The target is the peptidyl-prolyl cis-trans isomerase FKBP1A: MGVQVETITEGDGRTFPKKGQTVVVHYVGSLENGKKFDSSRDRNKPFKFIIGRCEVIRGWEEGVAQMSVGQRARLTCSPDFAYGATGHPGIIPPNATLTFDVELLRLE

The starting binder is an antibody Fv: VH: EVTLKESGPALVKPTQTLTLTCTFSGFSLKDFPTEDGWIRQPPGKALEWLANIYSDGDKDYNPSLKNRLTISKDTSKNQVVLTMTNMDPVDTATYYCARASFRILDVWGQGTMVTVSS VL: DIQMTQSPSSLSASVGDRVTITCLASEDIDDDLAWYQQKPGKAPKLLIYAADNLFSGVPSRFSGSGSGTDYTLTISSLQPEDFATYYCQQYLSPVFTFGGGTKVEIK

Folding the sequences together gives this model.
Amino acid sequence: MGVQVETITEGDGRTFPKKGQTVVVHYVGSLENGKKFDSSRDRNKPFKFIIGRCEVIRGWEEGVAQMSVGQRARLTCSPDFAYGATGHPGIIPPNATLTFDVELLRLE
Amino acid sequence: EVTLKESGPALVKPTQTLTLTCTFSGFSLKDFPTEDGWIRQPPGKALEWLANIYSDGDKDYNPSLKNRLTISKDTSKNQVVLTMTNMDPVDTATYYCARASFRILDVWGQGTMVTVSS
Amino acid sequence: DIQMTQSPSSLSASVGDRVTITCLASEDIDDDLAWYQQKPGKAPKLLIYAADNLFSGVPSRFSGSGSGTDYTLTISSLQPEDFATYYCQQYLSPVFTFGGGTKVEIK
């Protein structure tokens, strides 16, 4: 239950996101069967959000907060840390576990 | 439930600037990531994408039209606005706003017909 | 820009026929492909996303297949309400592009 963070590439180990900072990432999101449903890498444009403002799913709020700058990690988000029983109509099934390959590029 | 509605003039004269507004309701803060955009369709012709604006405020434009297009978002009014300069009769089309969830255009407005003529 | 070439541009078919429509991308689009149905005077409706995922509420007679550059929409048994124009669209690139459309007409 929750979010599991599995390191793919180590970050600096000391620069971590703090509430209110702009976080800049690349990511690829996949369903449990491995099928991609979203990717910032495909559009070649990093994604930005302000951590601590619930602009993203809970798995990202908690998972990305554990990452240091330069880290690339696999985040496995249980449904309650993602889109829950509702899912996202037509795209994310109800009660879906989601996997994200996330790279923390920088903080702003 | 998210719904989108286009509004703007039905008739525009050549060289004028077109301004279209998309008003959305049933707004969901859980959509991640989302985009809002515009697509047009001349009578009897194919769909042509015009522009998107992202949740973080970044924008993408159809390269063949980018010098004529501006897209913006007013979150206080739940509106996305498209401006297209130097209108020409060839720009006569139905203009749709649409939302993309995970880059997939899953919700479309009903469309608004814009005629460009003298 | 990633160009989408759709064929045929039109076809005539009878109720009950199996219909296939093809879409060729100018480069690998990694299954980032959607199919839309549009009836005259109406907005397009999403049928298929990610090449082969059926959108919610779409009848099971619709299916998508393909990978890389070559994609196909299939209607297994054409119904009267399926006479419409169909569009493919890639969403890999920030610049969305649509196919030219395939008009499915009654024979």

The site combines a hydrophobic patch around target F37, F47, Y83 and I91 with a charged rim that includes K35, K36, D42, R43 and K45. Binder residues carry the label VH or VL, and unlabelled residues belong to the target. Numbering is sequential along each chain. All structures and outcomes here are computed, so read every effect on binding as a prediction. Each variant is compared with the baseline, the best design so far.

What happens with VH P33H + VH I104W?

Result: Predicted binding is sharply reduced. In the starting design, VH P33 in CDR-H1 rests against D38, and VH I104 in CDR-H3 against I91. The variant cannot be placed reliably on the target. The larger rings may crowd the interface, but neither substitution can be blamed individually.

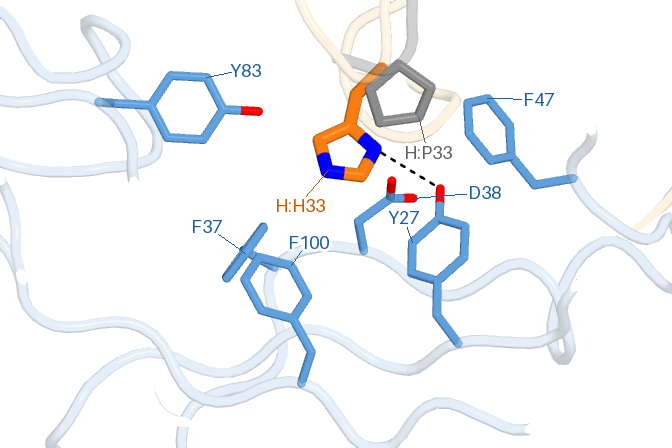
VH P33H near target D38, F47 and Y83, with the old side chain gray, the new one orange and target residues blue. These views use one predicted model apiece and draw its polar contacts as dashes; the description keeps to bonds found in a majority of the models.

How does VH R103N + VL D32W fare?

Result: This variant is a better predicted binder and becomes the baseline. VL D32 in CDR-L1 pairs with K36 but sits near the like-charged D42. Tryptophan gives up the salt bridge, lies across K36, F37, D38, S39 and D42, and hydrogen-bonds to D42. In CDR-H3, VH N103 keeps the contact with R43 without arginine's positive charge. Both substitutions plausibly relieve repulsion, though their shares are unknown.

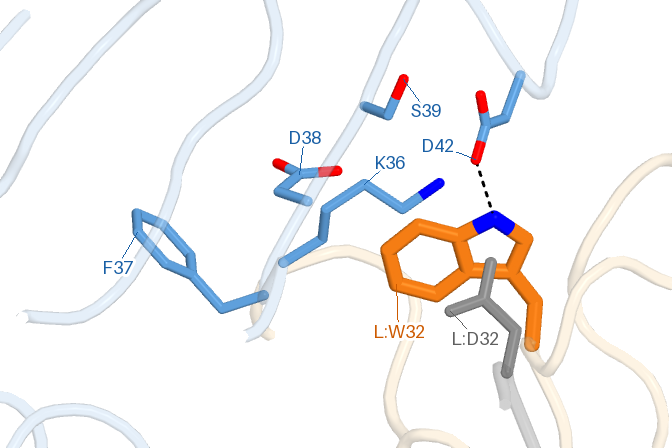
VL D32W beside target K36, F37, D38, S39 and D42.

What about VL W32F + VL P94S?

Result: The pair is inferior by the score. VL F32 still meets K36, D38 and D42, but loses F37 and S39 and has no ring NH to donate to D42. In CDR-L3, VL P94 has no persistent contact in this baseline, and serine only grazes R43. The smaller aromatic ring is a likely cause, although it is not tested alone.

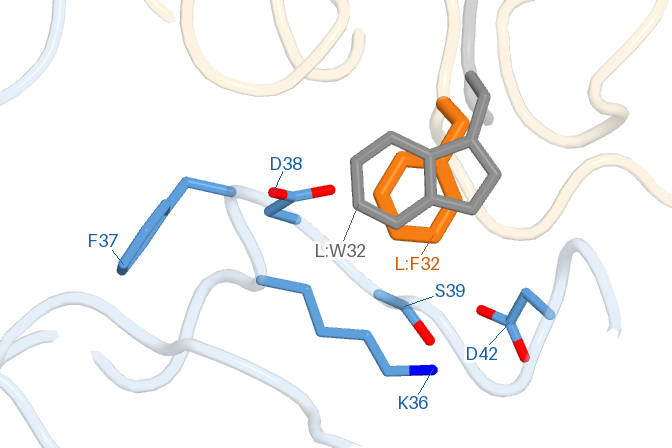
VL W32F with target K36, F37, S39 and D42.

Does VH D56E make a difference?

Result: Predicted binding is essentially unchanged, and the baseline stays. This CDR-H2 aspartate lies against K48, whereas the longer glutamate just brushes F47. The salt bridge from VH D58 to K45 also disappears, with no evident net cost.

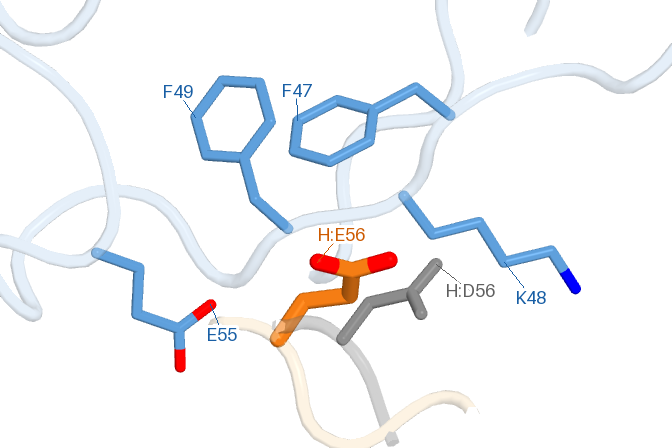
VH D56E near target F47 and K48.

What comes of VH D31K + VL L92H?

Result: Predicted binding is improved, and both substitutions are kept. VL L92 in CDR-L3 simply leans on D42, while histidine hydrogen-bonds to its backbone. Neighbouring VL Y91 gains a backbone hydrogen bond to R43. VH position 31 has no stable contact before or after. The new polar bonds offer an explanation, but the charge reversal could also contribute.

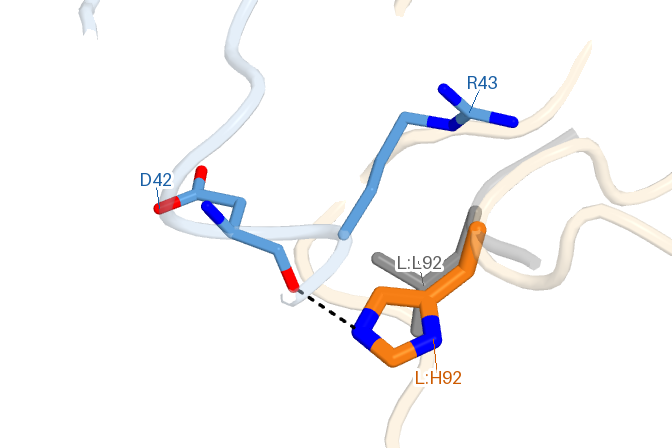
VL L92H beside target D42 and R43.

How does the design respond to VH F102L + VL L54S?

Result: It becomes a far poorer predicted binder, with no dependable bound arrangement. VH F102 in CDR-H3 nestles among F37, D38, Y83, H88, I91 and I92, while VL L54 in CDR-L2 makes no lasting contact. Leucine probably cannot fill the space of the flat ring, though the serine might also disturb its own loop.

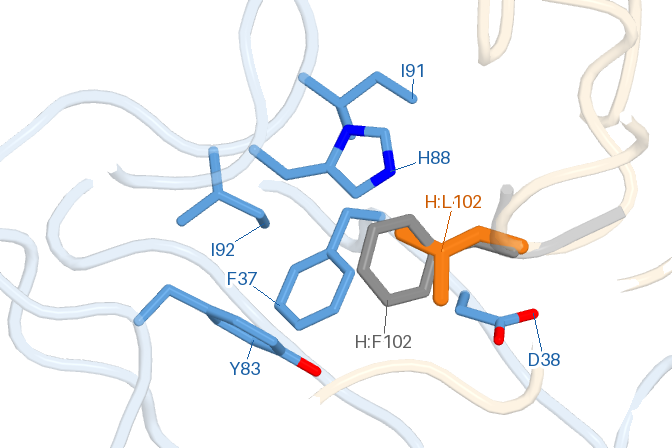
VH F102L among target F37, Y83, H88, I91 and I92.

What does VL W32S do?

Result: The substitution is predicted to be damaging. Serine retains a hydrogen bond to D42 but loses all of tryptophan's packing. The VL Y91 bond to R43 goes too, and new contacts from VL D30 and VL H92 apparently do not compensate. Together with the phenylalanine variant, this suggests that the position benefits from combining a broad ring with a hydrogen-bond donor.

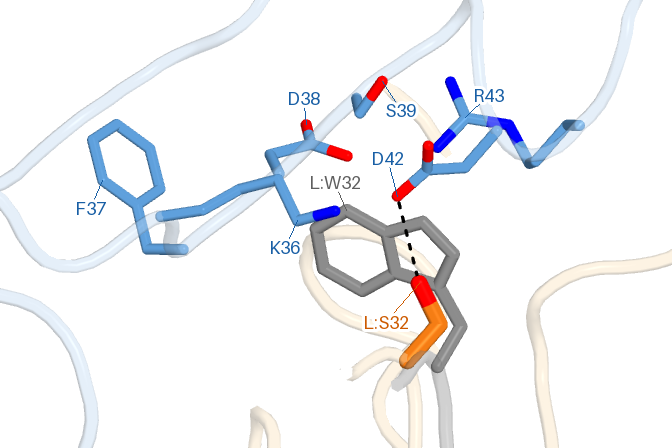
VL W32S with target K36, F37, D38 and D42.

Where does VH T34D lead?

Result: Predicted binding is greatly improved, giving a new baseline. The CDR-H1 threonine has no consistent contact, and aspartate only skims H88. Nearby, however, VH K31 now reaches E55, and VH F32 settles against Y27 and F47. The light touch on H88 hardly explains so large a gain, which may instead come from a better seated loop.

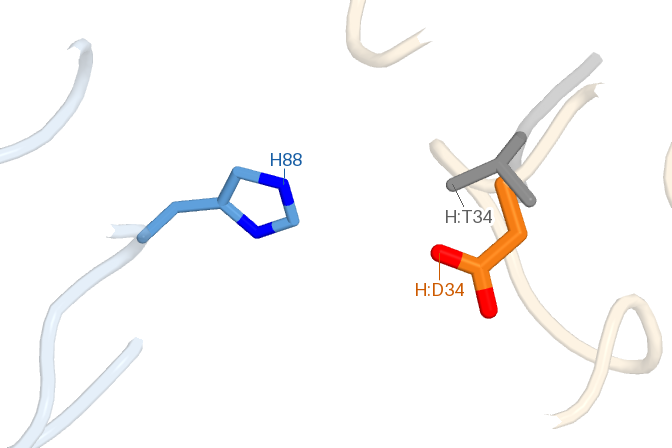
VH T34D near target H88.

And VH S101A?

Result: This variant is superior by the score and is carried forward. VH S101 in CDR-H3 hydrogen-bonds to H88, while alanine makes only glancing contact with H88 and I91. Meanwhile, VH D34 gains a hydrogen bond to H88. Removing the hydroxyl may free the histidine for a charged partner, so the benefit could depend on having that aspartate.

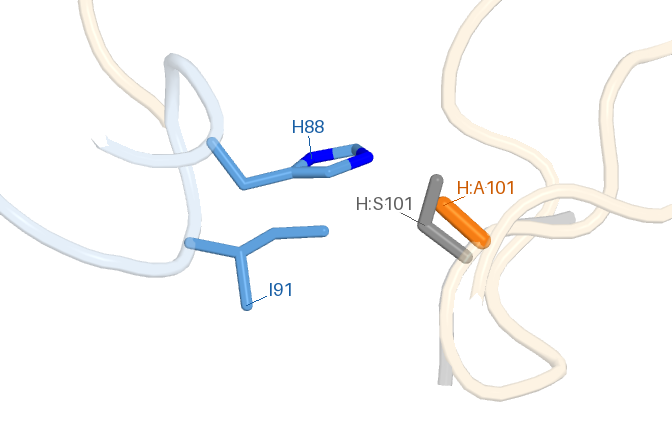
VH S101A beside target H88 and I91.

What is the effect of VH F102D?

Result: Predicted binding is severely reduced, and no trustworthy placement emerges. This time the loss traces to VH position 102 alone. A short, charged side chain would be costly to bury among F37, I91 and I92, and would leave much of the ring's space empty.

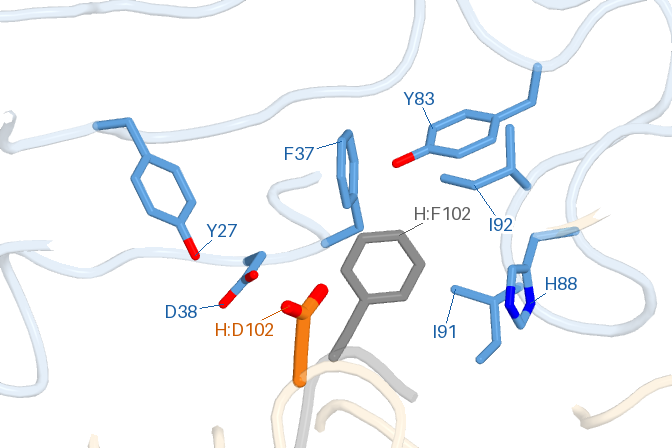
VH F102D laid onto the earlier design's pose, among target F37, Y83, H88, I91 and I92.

How does VL N53D compare?

Result: It is predicted to be advantageous and joins the baseline. The CDR-L2 asparagine scarcely reaches K35, whereas aspartate forms a salt bridge with it. The two side chains are nearly the same size, so the gain probably comes from matching the lysine's positive charge.

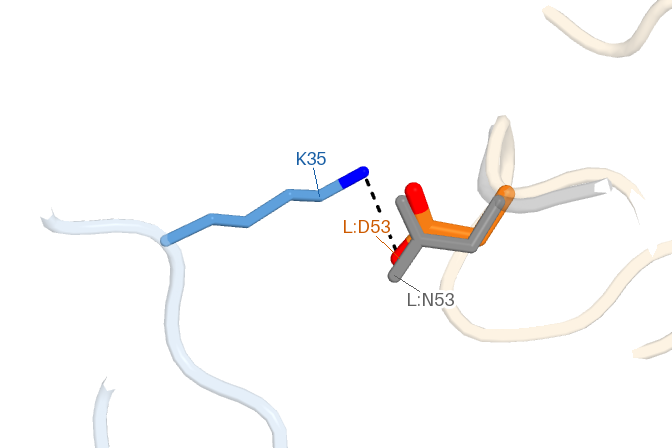
VL N53D beside target K35.

What follows from VH N103G?

Result: The variant is a poorer predicted binder. VH N103 rests on R43, and glycine has no side chain to maintain that contact. Glycine may also loosen CDR-H3 immediately beside VH F102.

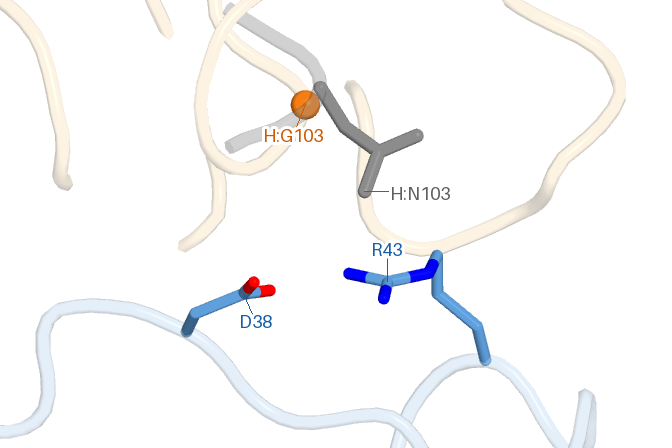
VH N103G near target D38 and R43.

What happens when VH D56E + VL S56Q are combined?

Result: The pair is predicted to be tolerated, with no clear gain, and is not kept. VH E56 trades K48 for F47, and VL Q56 in CDR-L2 sits more fully against G90 than serine does. VH K31 gains a contact with target V56, but VH F32, VH Y54 and VH N103 lose packing on Y27, K45 and R43, respectively. These shifts may cancel out.

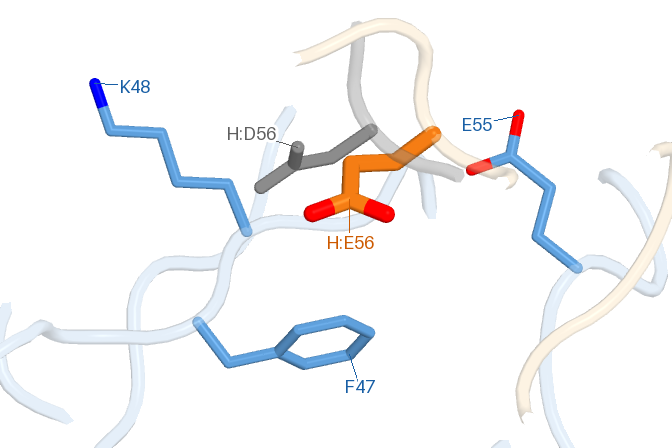
VH D56E with target F47, K48 and E55.

And VH D56E alone, on the current baseline?

Result: Predicted binding is again about unchanged, so aspartate stays. Glutamate moves from K48 to F47, while VH F32 loses Y27 and VH Y54 loses K45. The extra methylene seems to rearrange contacts without adding anything overall.

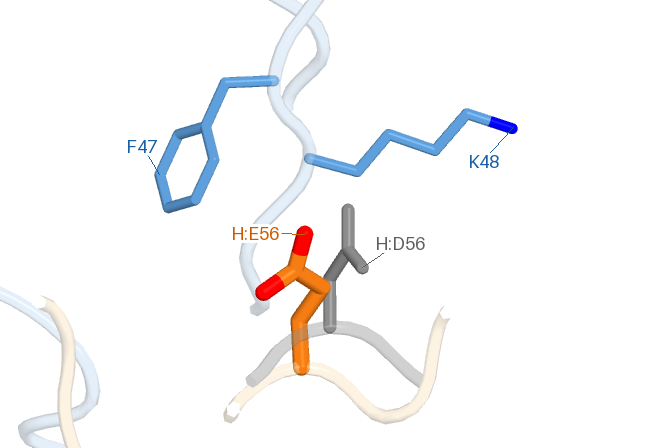
VH D56E beside target F47 and K48.

Does VL Y49F matter?

Result: It is predicted to be tolerated, leaving the baseline as it is. This framework tyrosine lies against G90 and I91 and hydrogen-bonds to the G90 backbone. Phenylalanine preserves the packing without the bond, suggesting that the ring does most of the work.

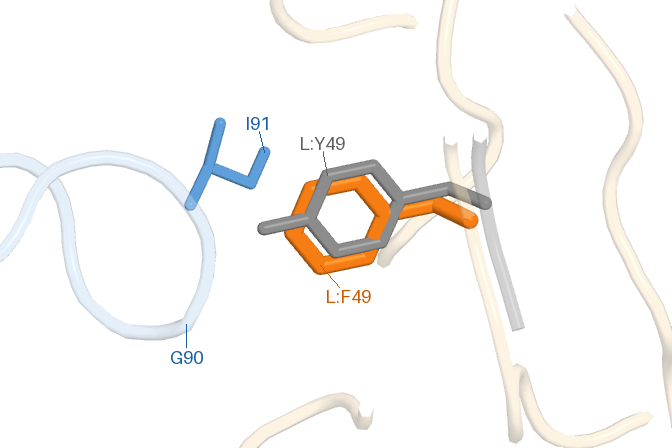
VL Y49F against target G90 and I91.

What does VH D106A + VL F55Q bring?

Result: The variant is far inferior by the score. VH D106 in CDR-H3 lightly touches H88 and I91, and alanine loses those contacts. In CDR-L2, VL Q55 still meets G90, as phenylalanine does. These modest changes do not explain the large drop. Either original residue might help support the binder's loops, but their effects cannot be separated.

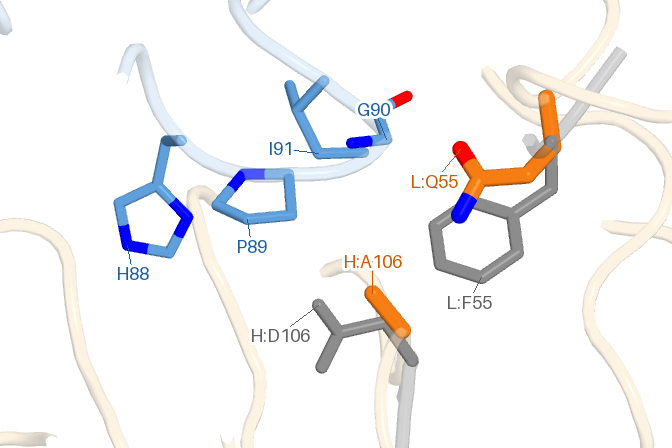
VL F55Q and VH D106A near target H88, P89, G90 and I91.

The best design overall, a far better predicted binder than the start, carries VH D31K + VH T34D + VH S101A + VH R103N + VL D32W + VL N53D + VL L92H: VH: EVTLKESGPALVKPTQTLTLTCTFSGFSLKKFPDEDGWIRQPPGKALEWLANIYSDGDKDYNPSLKNRLTISKDTSKNQVVLTMTNMDPVDTATYYCARAAFNILDVWGQGTMVTVSS VL: DIQMTQSPSSLSASVGDRVTITCLASEDIDDWLAWYQQKPGKAPKLLIYAADDLFSGVPSRFSGSGSGTDYTLTISSLQPEDFATYYCQQYHSPVFTFGGGTKVEIK

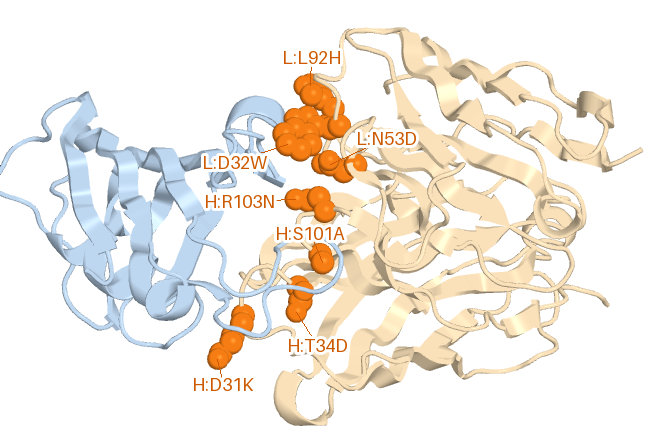
The final complex, with the target pale blue, the binder pale orange and side chains that differ from the start shown as orange spheres.

Against FKBP1A, the predictions favor aromatic anchors surrounded by well-matched polar groups. Phenylalanine at VH 102 fills the patch formed by F37, Y83, H88, I91 and I92. Tryptophan at VL 32 covers K36, F37 and D38 while bonding to D42. VH F32 lies against Y27 and F47, and either tyrosine or phenylalanine serves at VL 49.

Around these rings, the favored design presents aspartates at VL 52 and 53 to K35, and at VH 58 and 60 to K45. It pairs VH D34 with H88 alongside a small, nonpolar VH A101, places neutral VH N103 against R43, and offers VL H92 to the D42 backbone. VH 56 accepts either acidic side chain.

The predictions argue against giving up the ring at VH 102, shrinking VL W32 or putting glycine at VH 103. They also disfavor enlarging VH P33 and VH I104 together, and combining VH D106A + VL F55Q, although those warnings apply to the pairs as tested.